Side-chain swaps in a minibinder against an archaeal Longin domain protein

The target was the FUZ/MON1/HPS1 first Longin domain-containing protein from Archaea.

Target sequence: MPVGILVIRWDNEIGPINEGFYPETLKITNNLLTQVYSSHRYQSLKPGFASIALKNNKVVSFFSGVGQDFISVENYVVALILRRDEKPSKYREVLKTIAAEILEKIPDDTFKSILPNLYDQLAKV

Starting binder: MSKEEKEFLELAKKAYKEYKKEGDLEQFFIDFFGSVADNPELRKVRVKVFNNFDRWYKEFKEWLEKQ

Backbone model:
Amino acid sequence: MPVGILVIRWDNEIGPINEGFYPETLKITNNLLTQVYSSHRYQSLKPGFASIALKNNKVVSFFSGVGQDFISVENYVVALILRRDEKPSKYREVLKTIAAEILEKIPDDTFKSILPNLYDQLAKV
Amino acid sequence: MSKEEKEFLELAKKAYKEYKKEGDLEQFFIDFFGSVADNPELRKVRVKVFNNFDRWYKEFKEWLEKQ
């Protein structure tokens, strides 16, 4: 089962920042934020998925994109923080659903309330 | 690129010379950006680099091809 859900937003003064996460025990460092965000910038400015292996975790994540005419929620990353013994490919399909639900609720700032339920869905994968 | 972006490029070049996994360029940059993430003196230039990443990265790749 994944360790947590992390939502990253690009800030024009700070760079990648923690916009929200679940559960409360999930430890988020500037290193993690920066590594996950940078993994998407090698691919393009278009929406897309990435997976990376870090020292303590694996991550599978979705980037919302930048500079697309139809994108109302730009420069966000929705990430699943995995244990190192997990397979990122196991979670790609559920990440599509989770990312869509989270991004839909960013404009009205209501996505944090659904994170516990979305996290519980990961136990059923 | 700005003077600060060029200096950050030189920092990346120096870090790459010490990196043991030659030929794994994507992983190098993930590790490099992670390693400088907590340095407050580099925060502003790091943001500028991400905003100009395609050009900054192209400069790095051109340097690497000449090595």
């Amino acid at each position: 089962m994944p360790v947590g859900i992390l939502v990253i937003r690009w800030d024009n003064e700070i760079g990648p920042i923690n916009e929200g996460f679940y559960p409360e025990t999930l430890k988020i460092t500037n290193n993690l934020l920066t590594q996950v965000y940078s993994s998407h910038r090698y691919q393009s400015l278009k929406p897309g998925f990435a997976s990376i292996a870090l020292k303590n975790n694996k991550v599978v994540s979705f980037f919302s994109g930048v500079g697309q005419d139809f994108i109302s929620v730009e420069n966000y990353v929705v990430a699943l923080i995995l244990r190192r013994d997990e397979k990122p490919s196991k979670y790609r399909e559920v990440l599509k659903t989770i990312a869509a639900e989270i991004l839909e609720k960013i404009p009205d700032d209501t996505f944090k309330s659904i994170l516990p339920n979305l996290y519980d869905q990961l136990a059923k994968v | 690129m700005s003077k600060e972006e060029k200096e950050f490029l030189e920092l990346a070049k120096k870090a790459y010379k010490e990196y043991k996994k030659e030929g794994d360029l994507e992983q190098f940059f993930i590790d490099f950006f992670g390693s400088v993430a907590d340095n407050p003196e580099l925060r502003k230039v790091r943001v500028k680099v991400f905003n100009n990443f395609d050009r900054w990265y192209k400069e790095f790749k051109e340097w690497l091809e000449k090595q």

All structures, and all calls on whether a swap strengthened, weakened or preserved binding, were computed rather than measured.

1. The first mutant carried Q27K in binder helix 2, where glutamine had grazed target A53. For this variant, predicted affinity improved, and it became the running best. The lysine had no stable partner on the target in this model, so the contacts did not explain the gain.

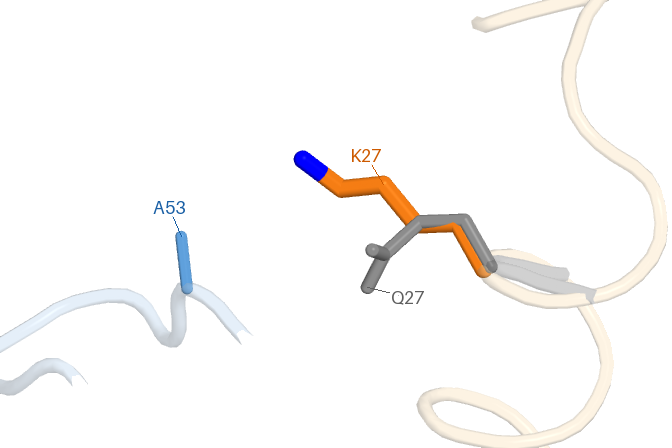
Q27K near target A53, with the old side chain gray, the new one orange and target residues blue. In every panel, a dashed line is a polar contact in that particular model; a bond that most other predictions lack is treated as absent in the text.

2. R46M replaced a helix 3 arginine that hydrogen-bonded to target T34 and the I14 backbone. With it introduced, the computed verdict was improvement, and the swap was kept. Methionine rested against T34, while binder R43 picked up hydrogen bonds to the target backbone at I14 and P16. Binder V47 reached target E13, and binder F50 lost target Y37. Possibly methionine supplied nonpolar packing while R43 took over the polar role.

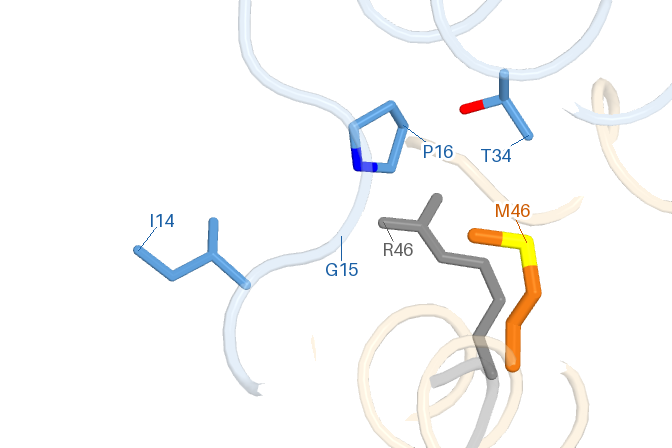
R46M with target I14, G15, P16 and T34.

3. L25W enlarged a helix 2 leucine lying against target Y42. This mutant was predicted to bind more loosely than the running best. Tryptophan still met Y42, but that tyrosine's hydrogen bond switched from binder Y57 to binder E26, suggesting that the bulk disturbed its neighbors.

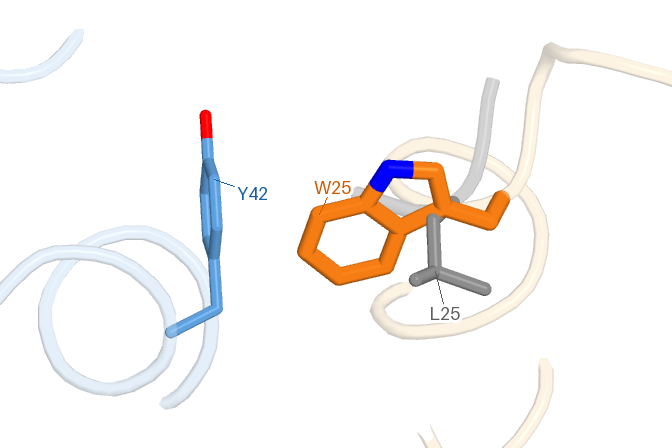
L25W beside target Y42.

4. M46T shortened the helix 3 methionine resting on target T34. For this variant, predicted affinity declined. Threonine only brushed target W10, and hydrogen bonds from binder D38 to target N30 and binder R43 to the target I14 backbone disappeared. A short, branched side chain probably lacked the necessary reach.

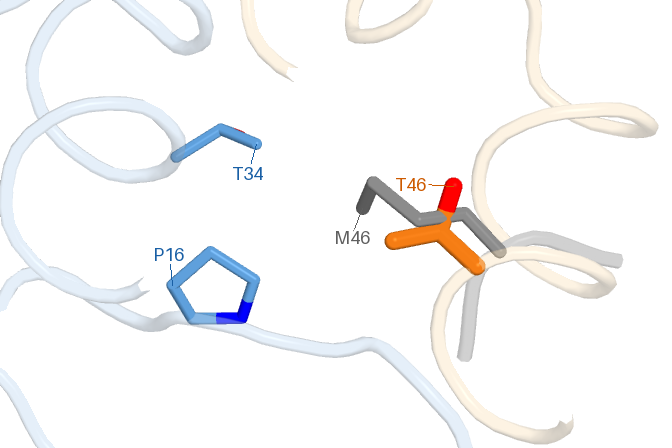
M46T with target P16 and T34.

5. D38S changed the aspartate in the loop after helix 2, which hydrogen-bonded to target N30. With serine there, the computed verdict was impaired binding. It made only a faint contact with target N31, and was likely too short to replace the carboxylate as a partner for N30.

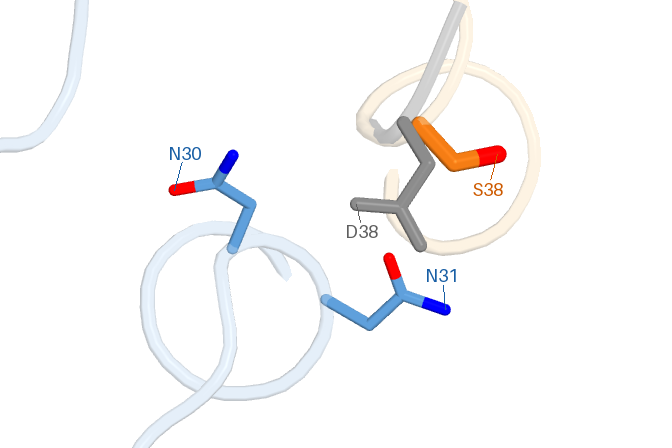
D38S with target N30 and N31.

6. I30Q replaced a helix 2 isoleucine nestled against target Q35 and S39. The mutant was predicted to bind far more loosely. Glutamine contacted target I52 and its backbone hydrogen-bonded to Q35, while binder K27 bonded to the target A53 backbone and binder D38 lost target N30. The new polar contacts apparently could not make up for isoleucine's hydrophobic fit.

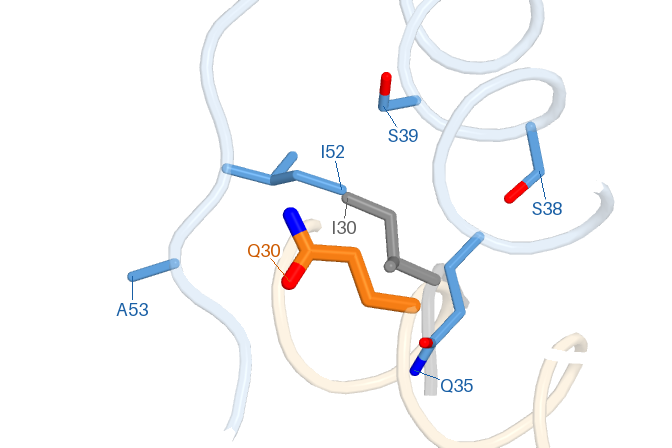
I30Q with target Q35, S38, S39, I52 and A53.

7. F29L removed a helix 2 aromatic ring that leaned on target Y42. Predicted affinity held steady, and the swap was not adopted. Leucine made no lasting target contact, so the ring's contribution was probably small.

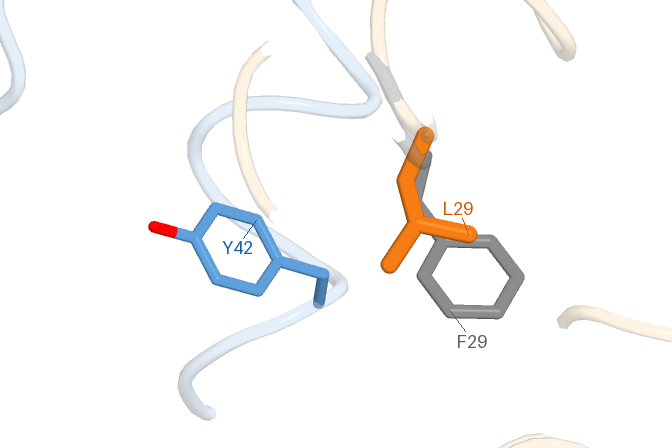
F29L beside target Y42.

8. V47A trimmed a helix 3 valine touching target W10, N12 and E13. With alanine introduced, the computed verdict was essentially no change, and valine stayed. Alanine retained only W10, suggesting that the loop contacts at N12 and E13 added little.

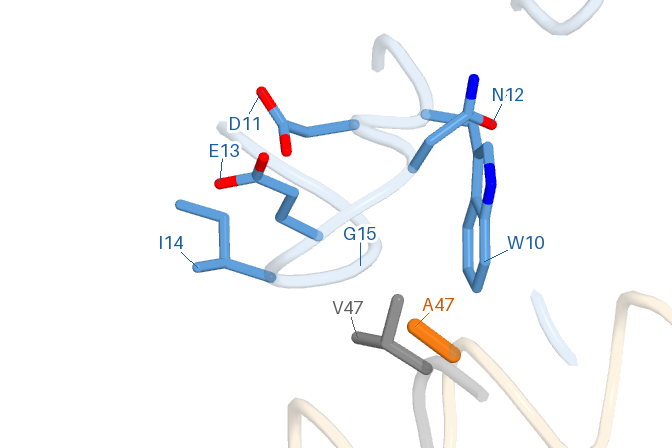
V47A with target W10 through G15.

9. I30F, G34E and A37G came together in helix 2. Binder I30 had touched target Q35 and S39, the binder G34 backbone had hydrogen-bonded to target N31, and binder A37 had sat against target N30 and T34. Predicted binding was far looser. The complex could not be modelled reliably, so crowding at 30 or 34 and helix loosening by glycine remained guesses.

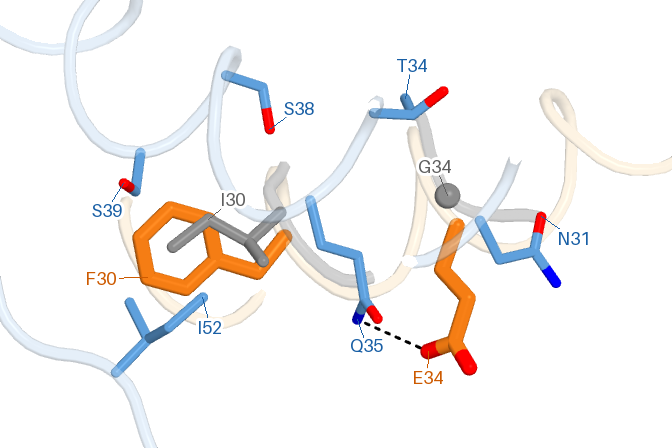
I30F and G34E with target N31, T34, Q35, S38, S39 and I52.

10. A37K put a long, charged side chain where the helix 2 alanine met target N30 and T34. For this variant, predicted affinity fell sharply. No trustworthy binding arrangement emerged, but a plausible reading was that the binder sat too close to the target helix here to accommodate lysine.

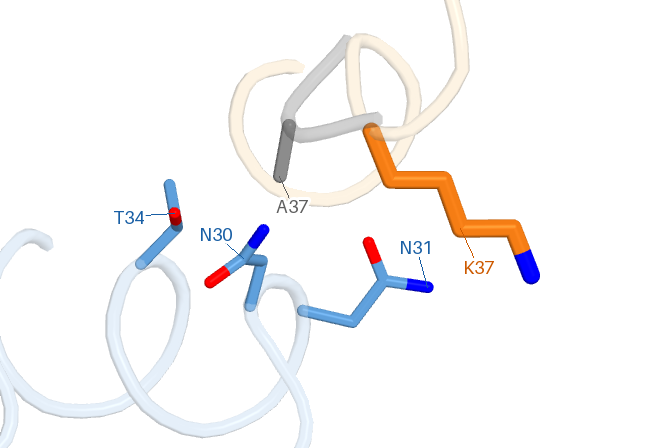
A37K with target N30, N31 and T34.

11. R43K exchanged the helix 3 arginine that hydrogen-bonded to the target backbone at I14 and P16. The computed verdict was no real change, and arginine remained. Lysine merely skimmed target I14, P16 and N30, so those bonds seemed dispensable, at least with the positive charge preserved.

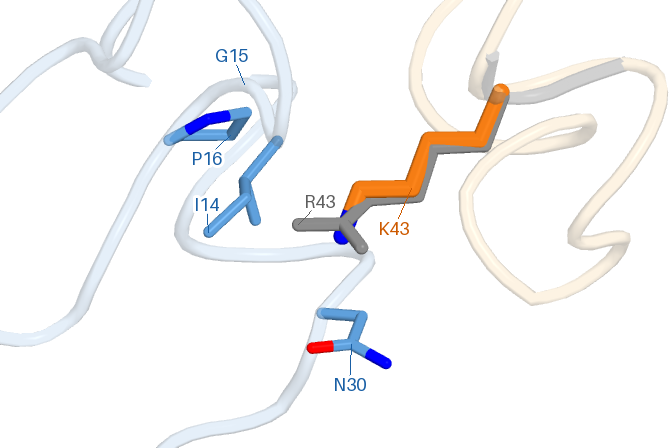
R43K with target I14, G15, P16 and N30.

12. This mutant combined A37S in helix 2 with V47M and F50E in helix 3. The alanine had touched target N30 and T34, and the valine target W10, N12 and E13. The phenylalanine had lain against target W10, S38 and R41, its backbone bonded to R41. Binding was predicted to be much looser, with no dependable placement on the target. Burying a charge at 50 was a plausible cause, though no swap was isolated.

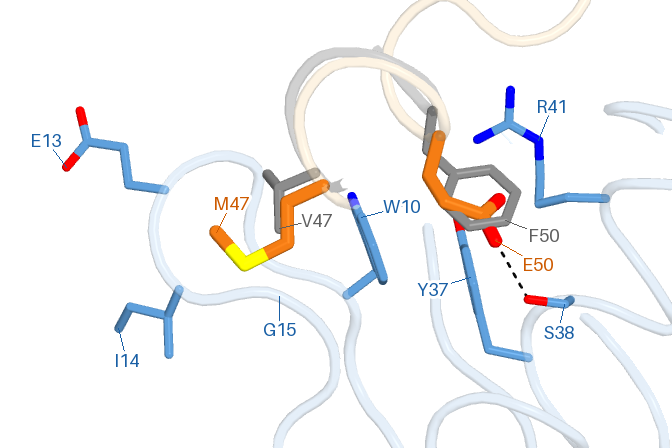
V47M and F50E with target residues including W10, E13, S38 and R41.

13. E26D, F50W and F53L spanned helices 2, 3 and 4. Binder E26 and F53 had flanked target Y42, while binder F50 met target W10, S38 and R41. For this variant, predicted affinity declined. Aspartate touched and hydrogen-bonded to Y42, tryptophan added target Y37, and leucine only grazed R41 and Y42. Weaker packing at 53 or excess bulk at 50 may have contributed, but the effects could not be separated.

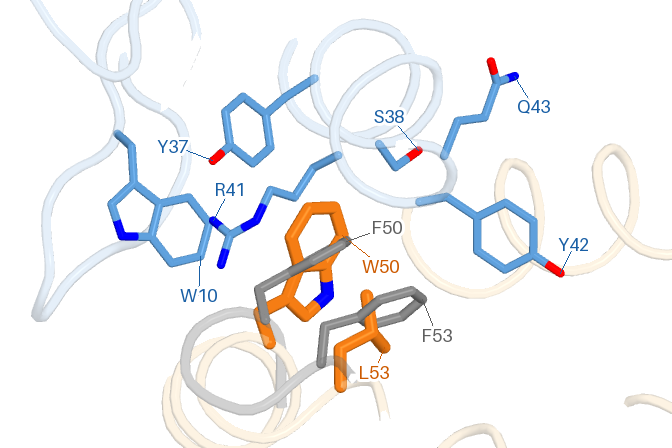
F50W and F53L with target W10, Y37, S38, R41, Y42 and Q43.

14. F33H altered the helix 2 ring covering target S38. With histidine introduced, the computed verdict was about the same binding, and phenylalanine stayed. Histidine kept the contact and added a hydrogen bond to S38, which perhaps just offset the cost of burying a more polar ring.

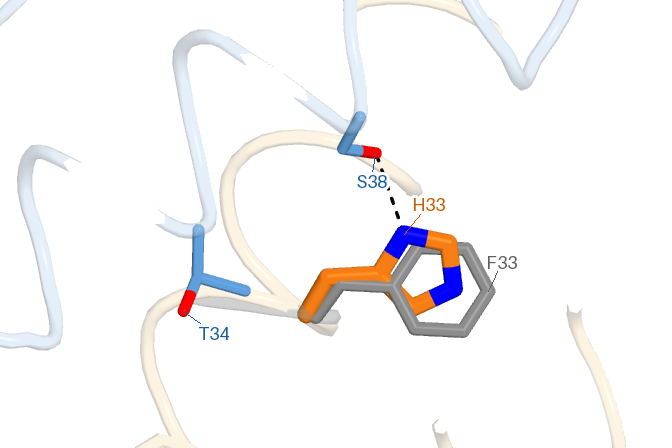
F33H with target T34 and S38.

15. F33T, A37Q and F50Q made helices 2 and 3 more polar. Binder F33 had covered target S38, binder A37 target N30 and T34, and binder F50 target W10, S38 and R41. This mutant was predicted to bind far more loosely. Binder T33 and Q50 hydrogen-bonded to S38, and binder Q37 to T34, but binder G34, D38 and R43 lost bonds to target N31, N30 and P16, respectively. Collectively, the new hydrogen bonds seemed a poor trade for nonpolar surface.

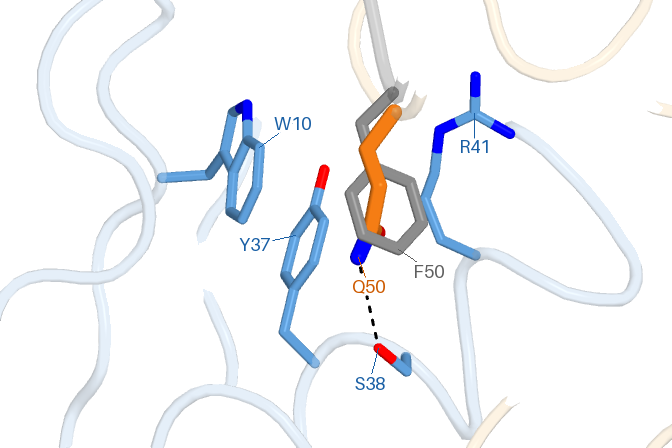
F50Q with target W10, Y37, S38 and R41.

16. D31E lengthened a helix 2 aspartate in glancing contact with target Q35. Predicted affinity held steady, leaving the running best unchanged. Glutamate touched Q35 just as lightly, consistent with a peripheral position keeping its charge.

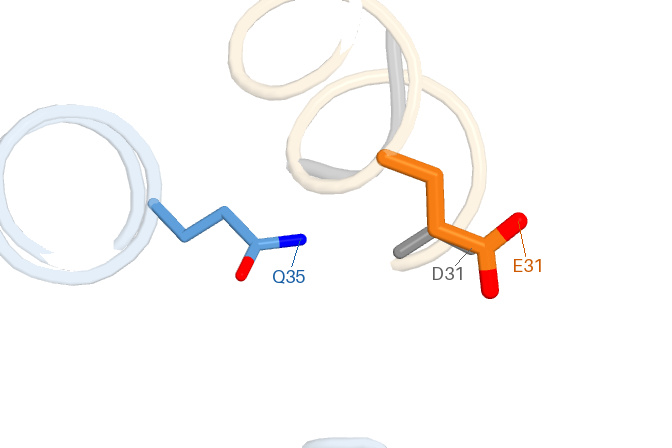
D31E beside target Q35.

17. F29L in helix 2 was combined with V47I and F50L in helix 3. Binder F29 had contacted target Y42, binder V47 target W10, N12 and E13, and binder F50 target W10, S38 and R41. With these introduced, the computed verdict was improvement, and all were kept. On the target, leucine 29 met Y42, the isoleucine spread across W10, E13, I14 and G15, and leucine 50 retained W10, S38 and its backbone bond to R41. Binder F53 gained R41, while binder R43 lost its bond to target P16. Since F29L alone had been neutral, a better fit around W10 was the likely reason, though no single swap could be credited.

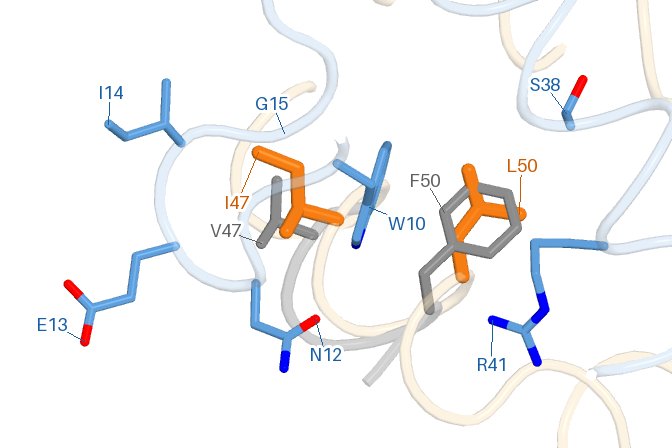
V47I and F50L with target W10, N12, E13, I14, G15, S38 and R41.

The overall best was mutant 17, which carried Q27K, F29L, R46M, V47I and F50L and was predicted to bind far better than the starting design.

Final binder: MSKEEKEFLELAKKAYKEYKKEGDLEKFLIDFFGSVADNPELRKVMIKVLNNFDRWYKEFKEWLEKQ

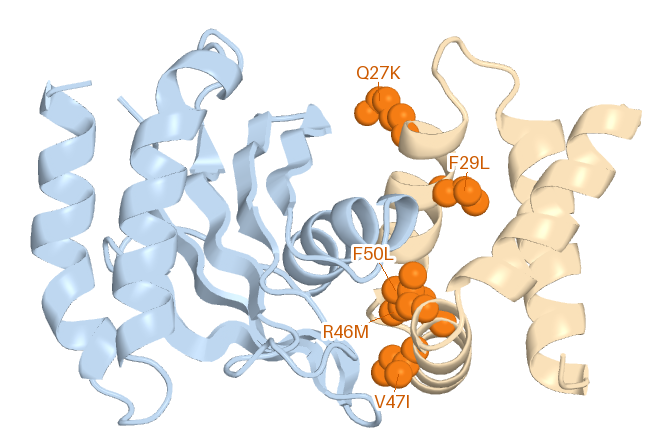
The final complex, with the target pale blue, the binder pale orange and side chains that differ from the start as orange spheres.

For this target, the predictions favored a largely nonpolar binding face. Binder I30 lay against target Q35, S39 and I52, and a long, flexible M46 against target T34. Aliphatic side chains at binder 47 and 50 surrounded target W10, a ring at binder 33 (phenylalanine or histidine) covered target S38, and binder E26, L29, F53 and Y57 gathered around target Y42. Among polar contacts, binder D38 to target N30 had the clearest support. The final model also showed hydrogen bonds from binder K27 to target A53 and binder N51 to target W10 and N12, although position 51 was never varied.

The predictions favored keeping alanine at binder 37 and tolerated modest swaps at 29, 31, 43 and 47. They argued against lysine at 37, glutamine at 30, threonine at 46, serine at 38, tryptophan at 25, and making several nonpolar contact positions polar together, even when that created new hydrogen bonds.